# Reading a nanobody's interface with UreD

The nanobody covers a surface of the urease accessory protein UreD from Actinomycetes that is built mainly from beta strands, with loops alongside. Valines, alanines and prolines lie there among charged and polar residues.

Target sequence: MELRDAYPMGAGIRSWRRTLRLDRGDPAAVVVTDAWELADPGRVDLRLLAAAPVEVVAPGLLHAGGLAIRYDPALLTPAVEAVPLDDDELARVWGPALYRVTLSGQALVASHTLTAGRLLSR

Starting nanobody: QVQLQESGGGLVQAGGSLRLSCAASGTIFSNNANGWYRQAPGKEREFVAAITRRGELLYADSVKGRFTISRDNAKNTVYLQMNSLKPEDTAVYYCAVAIKRRGSNTYKNYWGQGTQVTVSS

Predicted structure:
Amino acid sequence: MELRDAYPMGAGIRSWRRTLRLDRGDPAAVVVTDAWELADPGRVDLRLLAAAPVEVVAPGLLHAGGLAIRYDPALLTPAVEAVPLDDDELARVWGPALYRVTLSGQALVASHTLTAGRLLSR
Amino acid sequence: QVQLQESGGGLVQAGGSLRLSCAASGTIFSNNANGWYRQAPGKEREFVAAITRRGELLYADSVKGRFTISRDNAKNTVYLQMNSLKPEDTAVYYCAVAIKRRGSNTYKNYWGQGTQVTVSS
Repeated sequence: MELRDAYPMGAGIRSWRRTLRLDRGDPAAVVVTDAWELADPGRVDLRLLAAAPVEVVAPGLLHAGGLAIRYDPALLTPAVEAVPLDDDELARVWGPALYRVTLSGQALVASHTLTAGRLLSR
Repeated sequence: QVQLQESGGGLVQAGGSLRLSCAASGTIFSNNANGWYRQAPGKEREFVAAITRRGELLYADSVKGRFTISRDNAKNTVYLQMNSLKPEDTAVYYCAVAIKRRGSNTYKNYWGQGTQVTVSS
């Protein structure tokens, strides 16, 4: 899948491909691969929404409730913010807030893999 | 100014041991998320081990039972004890810390220069 027009951040995007894969191992993991090429130098943001508070536990590793999220810390840096939910129906399902993770970088051409899986015994 | 300096790398035969050290200035390891990464030629940098602010120890599956991360808060130093080394452990090992910017929800990663570990068969 190519997402060229789904990410207009002022810099030209020549191509953007996102692949999602469910790895059915133990533990199961969701694997998201993004491959992009920018026409000009600029900022790339990969965004996630989590239903639980997010902690940066190490460079390249986030915990969100019972999930471990891994990303390439040499390529991307995180920002975490709470997003209040003001819709009563959404708050009933998701709680009073969602938590947005923005992973930002500046590489003109890159391929990045993010994995999310259930926390298991260390 | 945050600076990280790794030491302890070198050449070792398979089955051997090395202890890596990372000394920090301009930050305090116990206040921040920190850990070890490695990068072999032609491969992406990969997670090895981390110690959280709360003292929780995290390891990549490929090193569990062989590597031990620790922190000496008095010396502001993080260590990686590497035992039962294999040729596939050959890489440049990097120390890293993620520091939350003041007044912001953003983090910045700081990296050491790396120390070479070479494991001969």

All structures and binding outcomes here are computed predictions, and none comes from an experiment. Residues are numbered sequentially along each chain, not by an antibody scheme. Each trial is compared with the parent sequence, the best design up to that point.

## CDR3 and CDR2 against the strands

Should we expect Y107K to boost binding, given that the binder's Tyr107, in CDR3, rests against target Val56 and Pro78 and shares a backbone hydrogen bond with that proline?

No, expect a steep decline. The variant has no reliable predicted placement. Lysine could make the same backbone bond, so the likely cause is the exchange of a broad ring for a flexible, charged chain on a nonpolar patch.

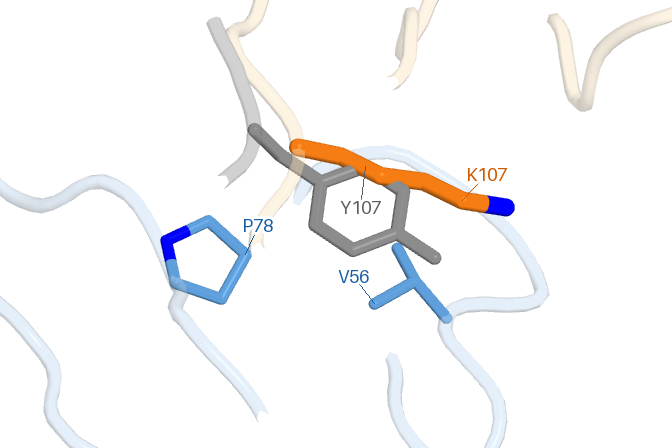
Y107K is overlaid on the parent's pose, with the old side chain gray, the new one orange, and target Val56 and Pro78 blue. These views use one predicted model apiece and draw its polar contacts as dashes; the text counts only contacts that most of the models share.

The binder's Leu58, in CDR2, leans on target Val57. Would L58F tighten or loosen the grip?

It is predicted to loosen it. No dependable complex emerges, so it is only a guess that the larger ring fits poorly among its present neighbours.

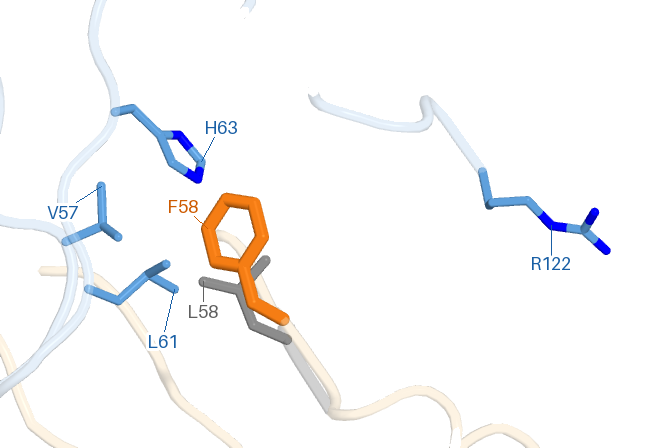
L58F is shown with target Val57, Leu61, His63 and Arg122.

Is Y107H, which changes the binder's ring lying on target Val56 and Pro78, bad news for binding?

Yes, predicted binding falls, though less than with lysine. The pose is again uncertain. Histidine's smaller, more polar ring may preserve part of tyrosine's packing.

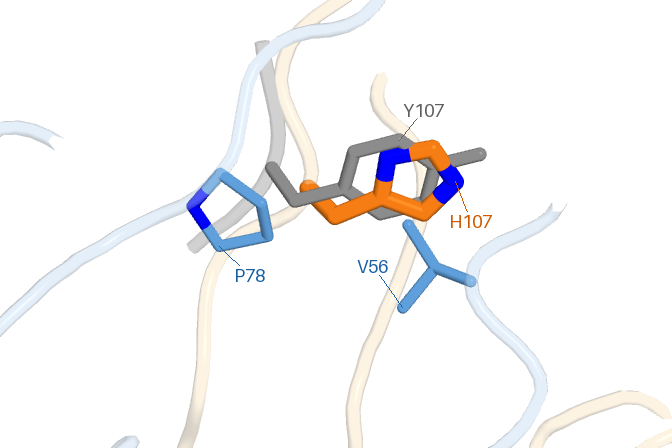
Y107H appears beside target Val56 and Pro78.

Should we expect a boost from A33G, T52S, E56R and T106R? The binder's Ala33, in CDR1, touches target Val57 and Ala58. In CDR2, its Thr52 meets target Val57 and its Glu56 has no lasting partner, while its CDR3 Thr106 touches target Ala79.

Yes, a boost is predicted, and all four mutations enter the parent sequence. The new Arg56 lies against target His63 and hydrogen-bonds to it, while the smaller Gly33 and Ser52 only graze the surface. Binder Arg106 keeps the Ala79 contact, though near the like charge of target Arg43. The His63 contact plausibly helps, but no mutation is tested alone.

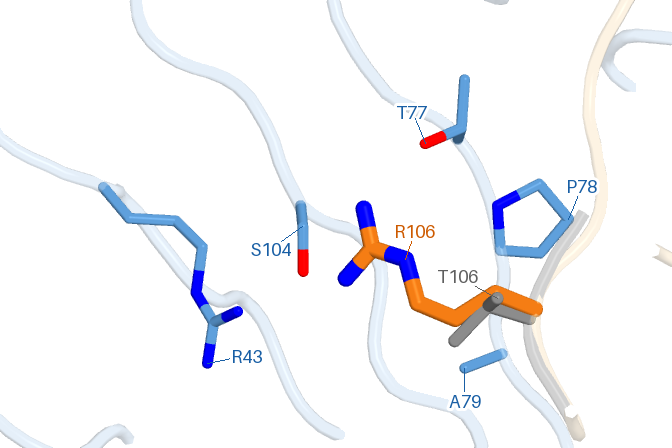
T106R is shown with target Arg43, Thr77, Pro78, Ala79 and Ser104.

## Around the target's prolines

Would N34T, R56D, A98K and Y107S tighten or loosen the grip? Binder Asn34 pairs its backbone with target Val57, and the binder's Arg56, Ala98 and Tyr107 meet target His63, Pro59 and the Val56–Pro78 patch, respectively.

They should loosen it greatly. The model settles on no trustworthy pose. Losing the tyrosine ring and bringing a charge against Pro59 are both plausible causes.

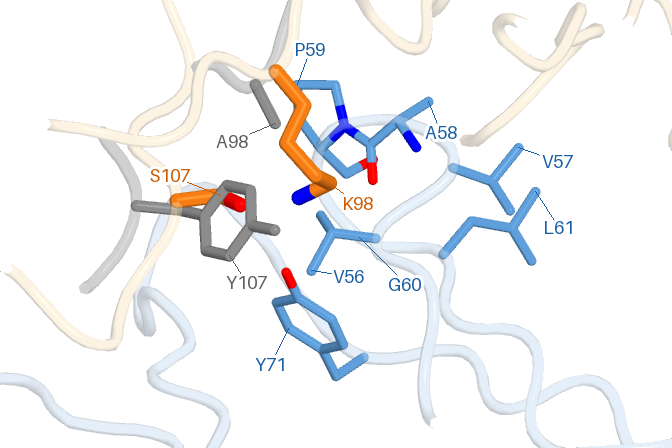
A98K and Y107S are overlaid on the parent's pose near target Val56, Pro59 and Tyr71.

Are A50G, A98V, R106K and Y107R bad news? Binder Ala50 brushes target Val57, Ala58 and Leu61, while the three CDR3 residues cover target Pro59, Ala79, Val56 and Pro78.

Yes, predicted binding is far weaker. Without a credible pose, the blame cannot be divided, although the tyrosine is again missing.

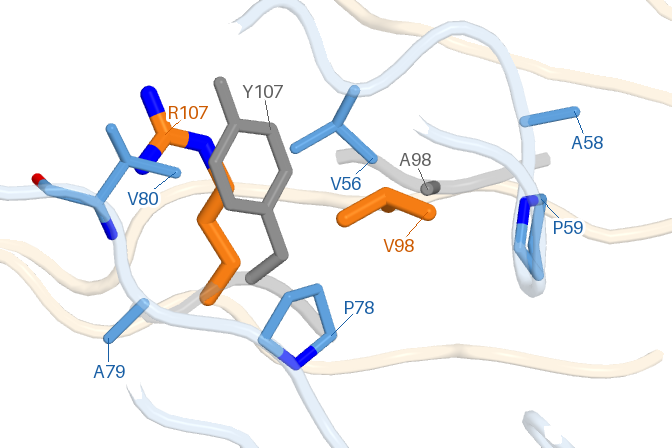
Y107R and A98V are shown with target Val56, Pro59 and Pro78.

Should Y107R alone, replacing the binder's ring on target Val56 and Pro78, boost binding?

No, expect a large decline. This mutation suffices to leave the placement uncertain, suggesting that arginine, like lysine, is too polar and flexible for the patch.

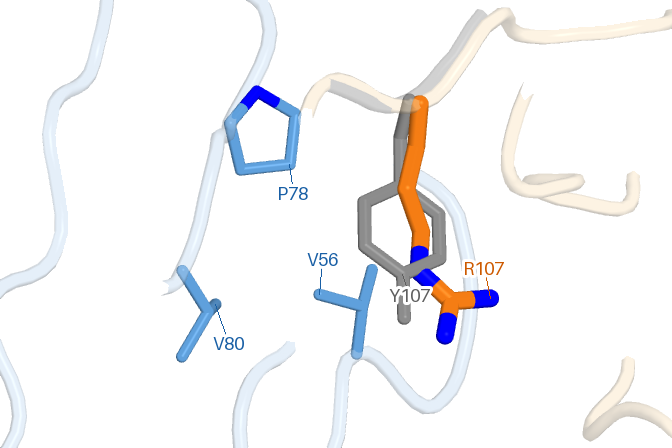
Y107R appears with target Val56, Pro78 and Val80.

Would L58H, V97Y, Y107Q and N109Y tighten or loosen the hold? Binder Leu58 now touches target Leu61. In CDR3, Val97 skims target Pro59, Tyr107 covers its usual patch, and Asn109 touches target Pro59 and bonds to the backbone of target Pro73.

A much looser hold is predicted. No reliable contacts can be read. Losing Tyr107 could account for this, but the other mutations may contribute.

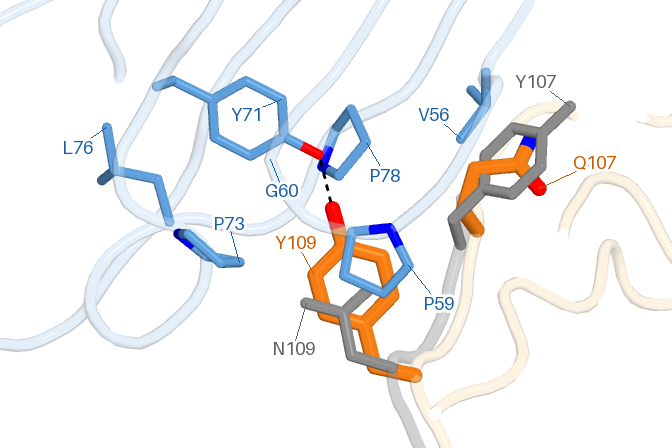
N109Y and Y107Q are shown with target Val56, Pro59, Pro73 and Pro78.

## CDR2 and the target's Glu55

Are R53A and R54S bad news? Both binder arginines form salt bridges with target Glu55 in the starting design, but in the parent sequence Arg53 hardly reaches it and Arg54 has no stable contact.

No, the prediction is good news, and both mutations are kept. The backbones of Ala53 and Ser54 now hydrogen-bond to Glu55, as do the binder's Ser52 and Ser54 side chains. Binder Leu58 also gains target Leu119, and binder Arg106 bonds to target Ser104. Small residues probably let the loop close around the carboxylate.

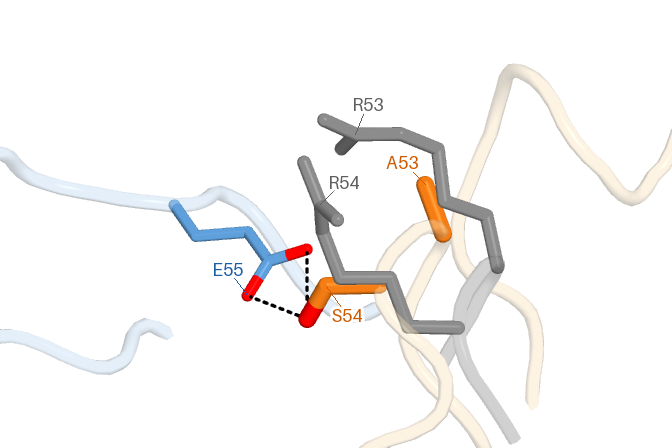
R53A and R54S are shown beside target Glu55.

Binder Ser52 hydrogen-bonds to target Glu55 and touches target Val57. Should we expect S52R to boost binding?

No, expect a sharp decline. Arg52 forms a salt bridge with Glu55, keeps Val57 and bonds to target His63. However, binder Ser54 loses its side-chain bond to Glu55, and binder Arg56 loses His63. The long side chain seems to displace its neighbours from their partners, at a cost the salt bridge does not repay.

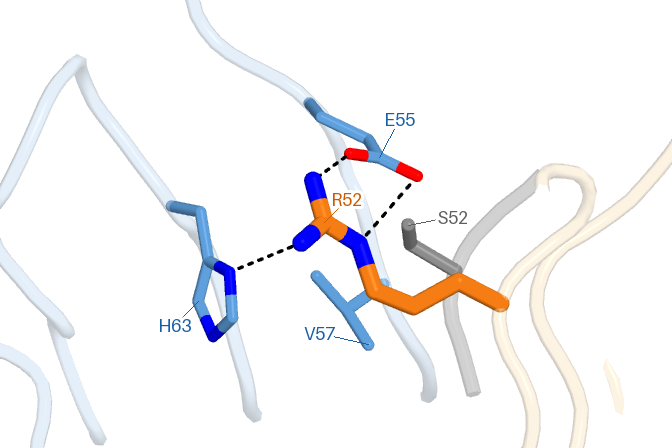
S52R is shown with target Glu55, Val57 and His63.

## Along CDR3

Would N105W and R106N tighten or loosen the grip? Binder Asn105 pairs backbones with target Val80. Binder Arg106 touches target Ala79 and bonds to target Ser104 and the backbone of target Thr77.

They loosen it in the prediction. Trp105 keeps the backbone pairing and lies against target Val80 and Glu81, but Asn106 only grazes target Pro78 and Ala79. The arginine's lost bonds may outweigh the added packing.

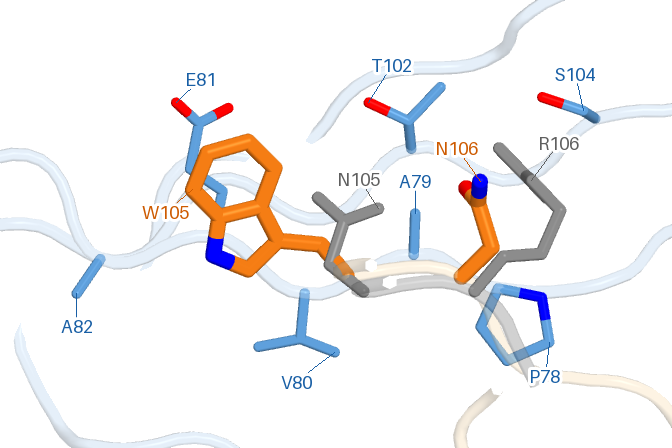
N105W and R106N appear with target Ala79, Val80, Glu81 and Ser104.

Is N109D bad news, given that binder Asn109 sits against target Pro59?

No, predicted binding improves, and the mutation joins the parent sequence. Aspartate has nearly the same shape, adds a negative charge and still touches Pro59. The contacts do not explain the gain.

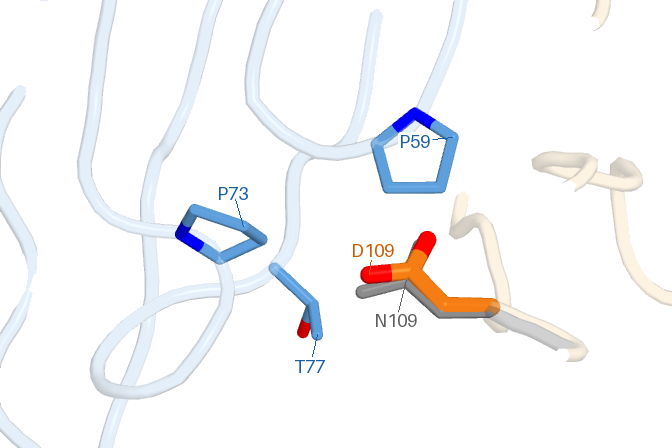
N109D is shown with target Pro59, Pro73 and Thr77.

## Around the target's Val57 and Leu61

Should we expect a boost from G33L, N34G, A50F and R56L? The binder's Gly33 and Ala50 lightly touch the area around target Val57, its Asn34 pairs with that valine's backbone, and its Arg56 holds target His63 and Leu119.

No, expect a severe decline. No convincing pose remains. Bulk at binder positions 33 and 50 may crowd the strand, and leucine cannot supply arginine's hydrogen bond.

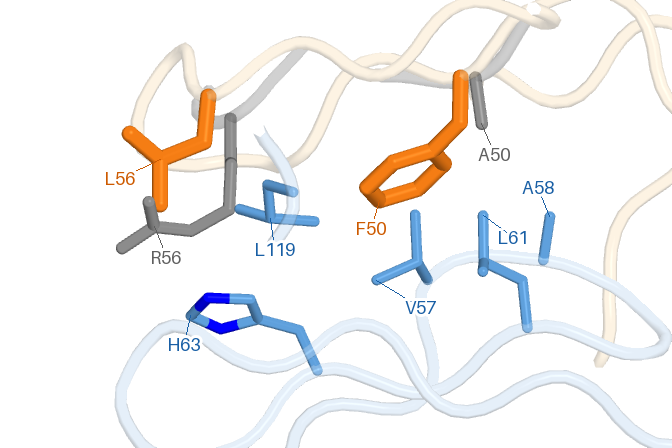
R56L and A50F are overlaid on the parent's pose near target Val57, Leu61, His63 and Leu119.

Would S54K and L58V tighten or loosen the grip? Binder Ser54 bonds to target Glu55, and binder Leu58 touches target Leu61 and Leu119.

Neither, by the prediction, so the parent sequence stays. Lys54 rests against Glu55, but binder positions 53 and 54 lose their hydrogen bonds to it, and Val58 keeps only Leu61. New packing of binder Asn105 on target Val80 and binder Trp111 on target Pro73 may compensate.

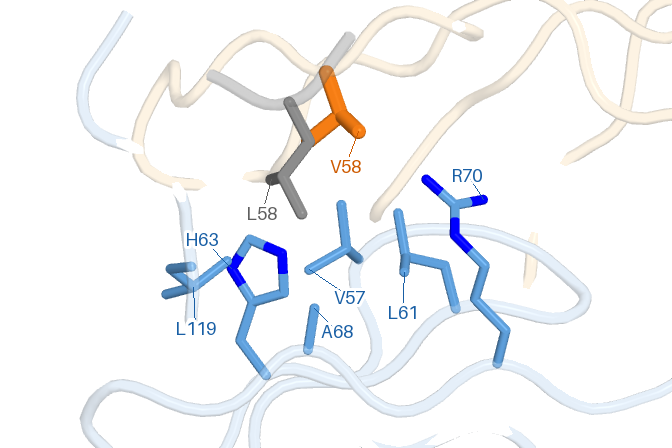
L58V is shown with target Val57, Leu61, His63 and Leu119.

Are N31L, N34D, L58F and S104T bad news? The binder's Asn31 and Ser104 have no steady partners, its Asn34 pairs with target Val57, and its Leu58 touches target Leu61 and Leu119.

The prediction is neither good nor bad, and none is kept. Phe58 spreads across target Val57, Leu61, His63, Ala68 and Leu119, while Leu31 and Thr104 remain unengaged. Asp34 loses the backbone pairing, and binder Ser52 loses its bond to target Glu55, so gains and losses may cancel. Since L58F alone scores worse in the starting design, its effect may depend on its surroundings.

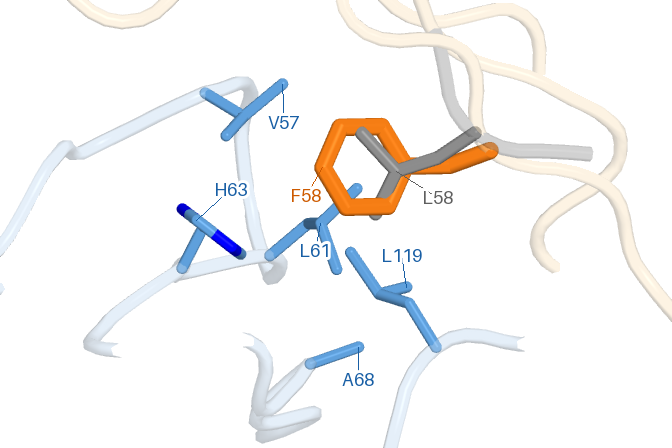
L58F appears with target Val57, Leu61, His63, Ala68 and Leu119.

## The whole interface

The best design carries A33G, T52S, R53A, R54S, E56R, T106R and N109D. It is predicted to bind far better than the start, with a confidently modelled interface.

Final nanobody: QVQLQESGGGLVQAGGSLRLSCAASGTIFSNNGNGWYRQAPGKEREFVAAISASGRLLYADSVKGRFTISRDNAKNTVYLQMNSLKPEDTAVYYCAVAIKRRGSNRYKDYWGQGTQVTVSS

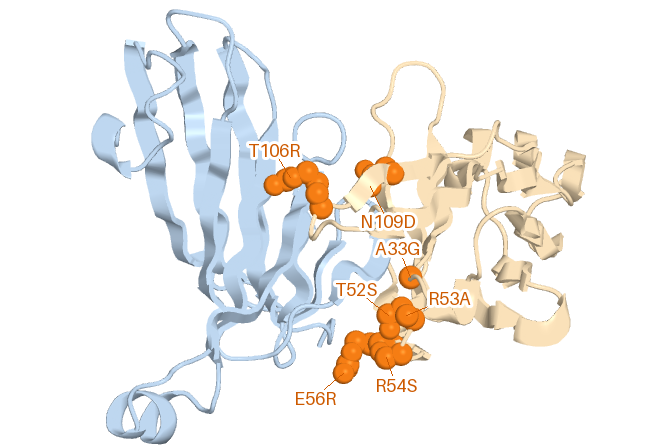
The final complex shows the target in pale blue and the binder in pale orange, with mutated side chains as orange spheres.

The predictions favor tyrosine at binder position 107, over target Val56 and Pro78, as every variant lacking it fares worse. They also favor small residues at binder positions 52 to 54 that offer backbone and hydroxyl hydrogen bonds to target Glu55. The favored design has arginines at 56 and 106, reaching target His63 and Ser104, and aspartate at 109. Its Tyr37, Ala96, Ala98 and Trp111 surround target Pro59, while its Asn34 and Asn105 pair with the target's backbone.

The predictions argue against lysine or arginine at binder position 107, arginine at 52 and, less certainly, bulk at 33 and 50. On this surface, a new salt bridge or a larger side chain is not expected to help if existing hydrogen bonds are lost along the way.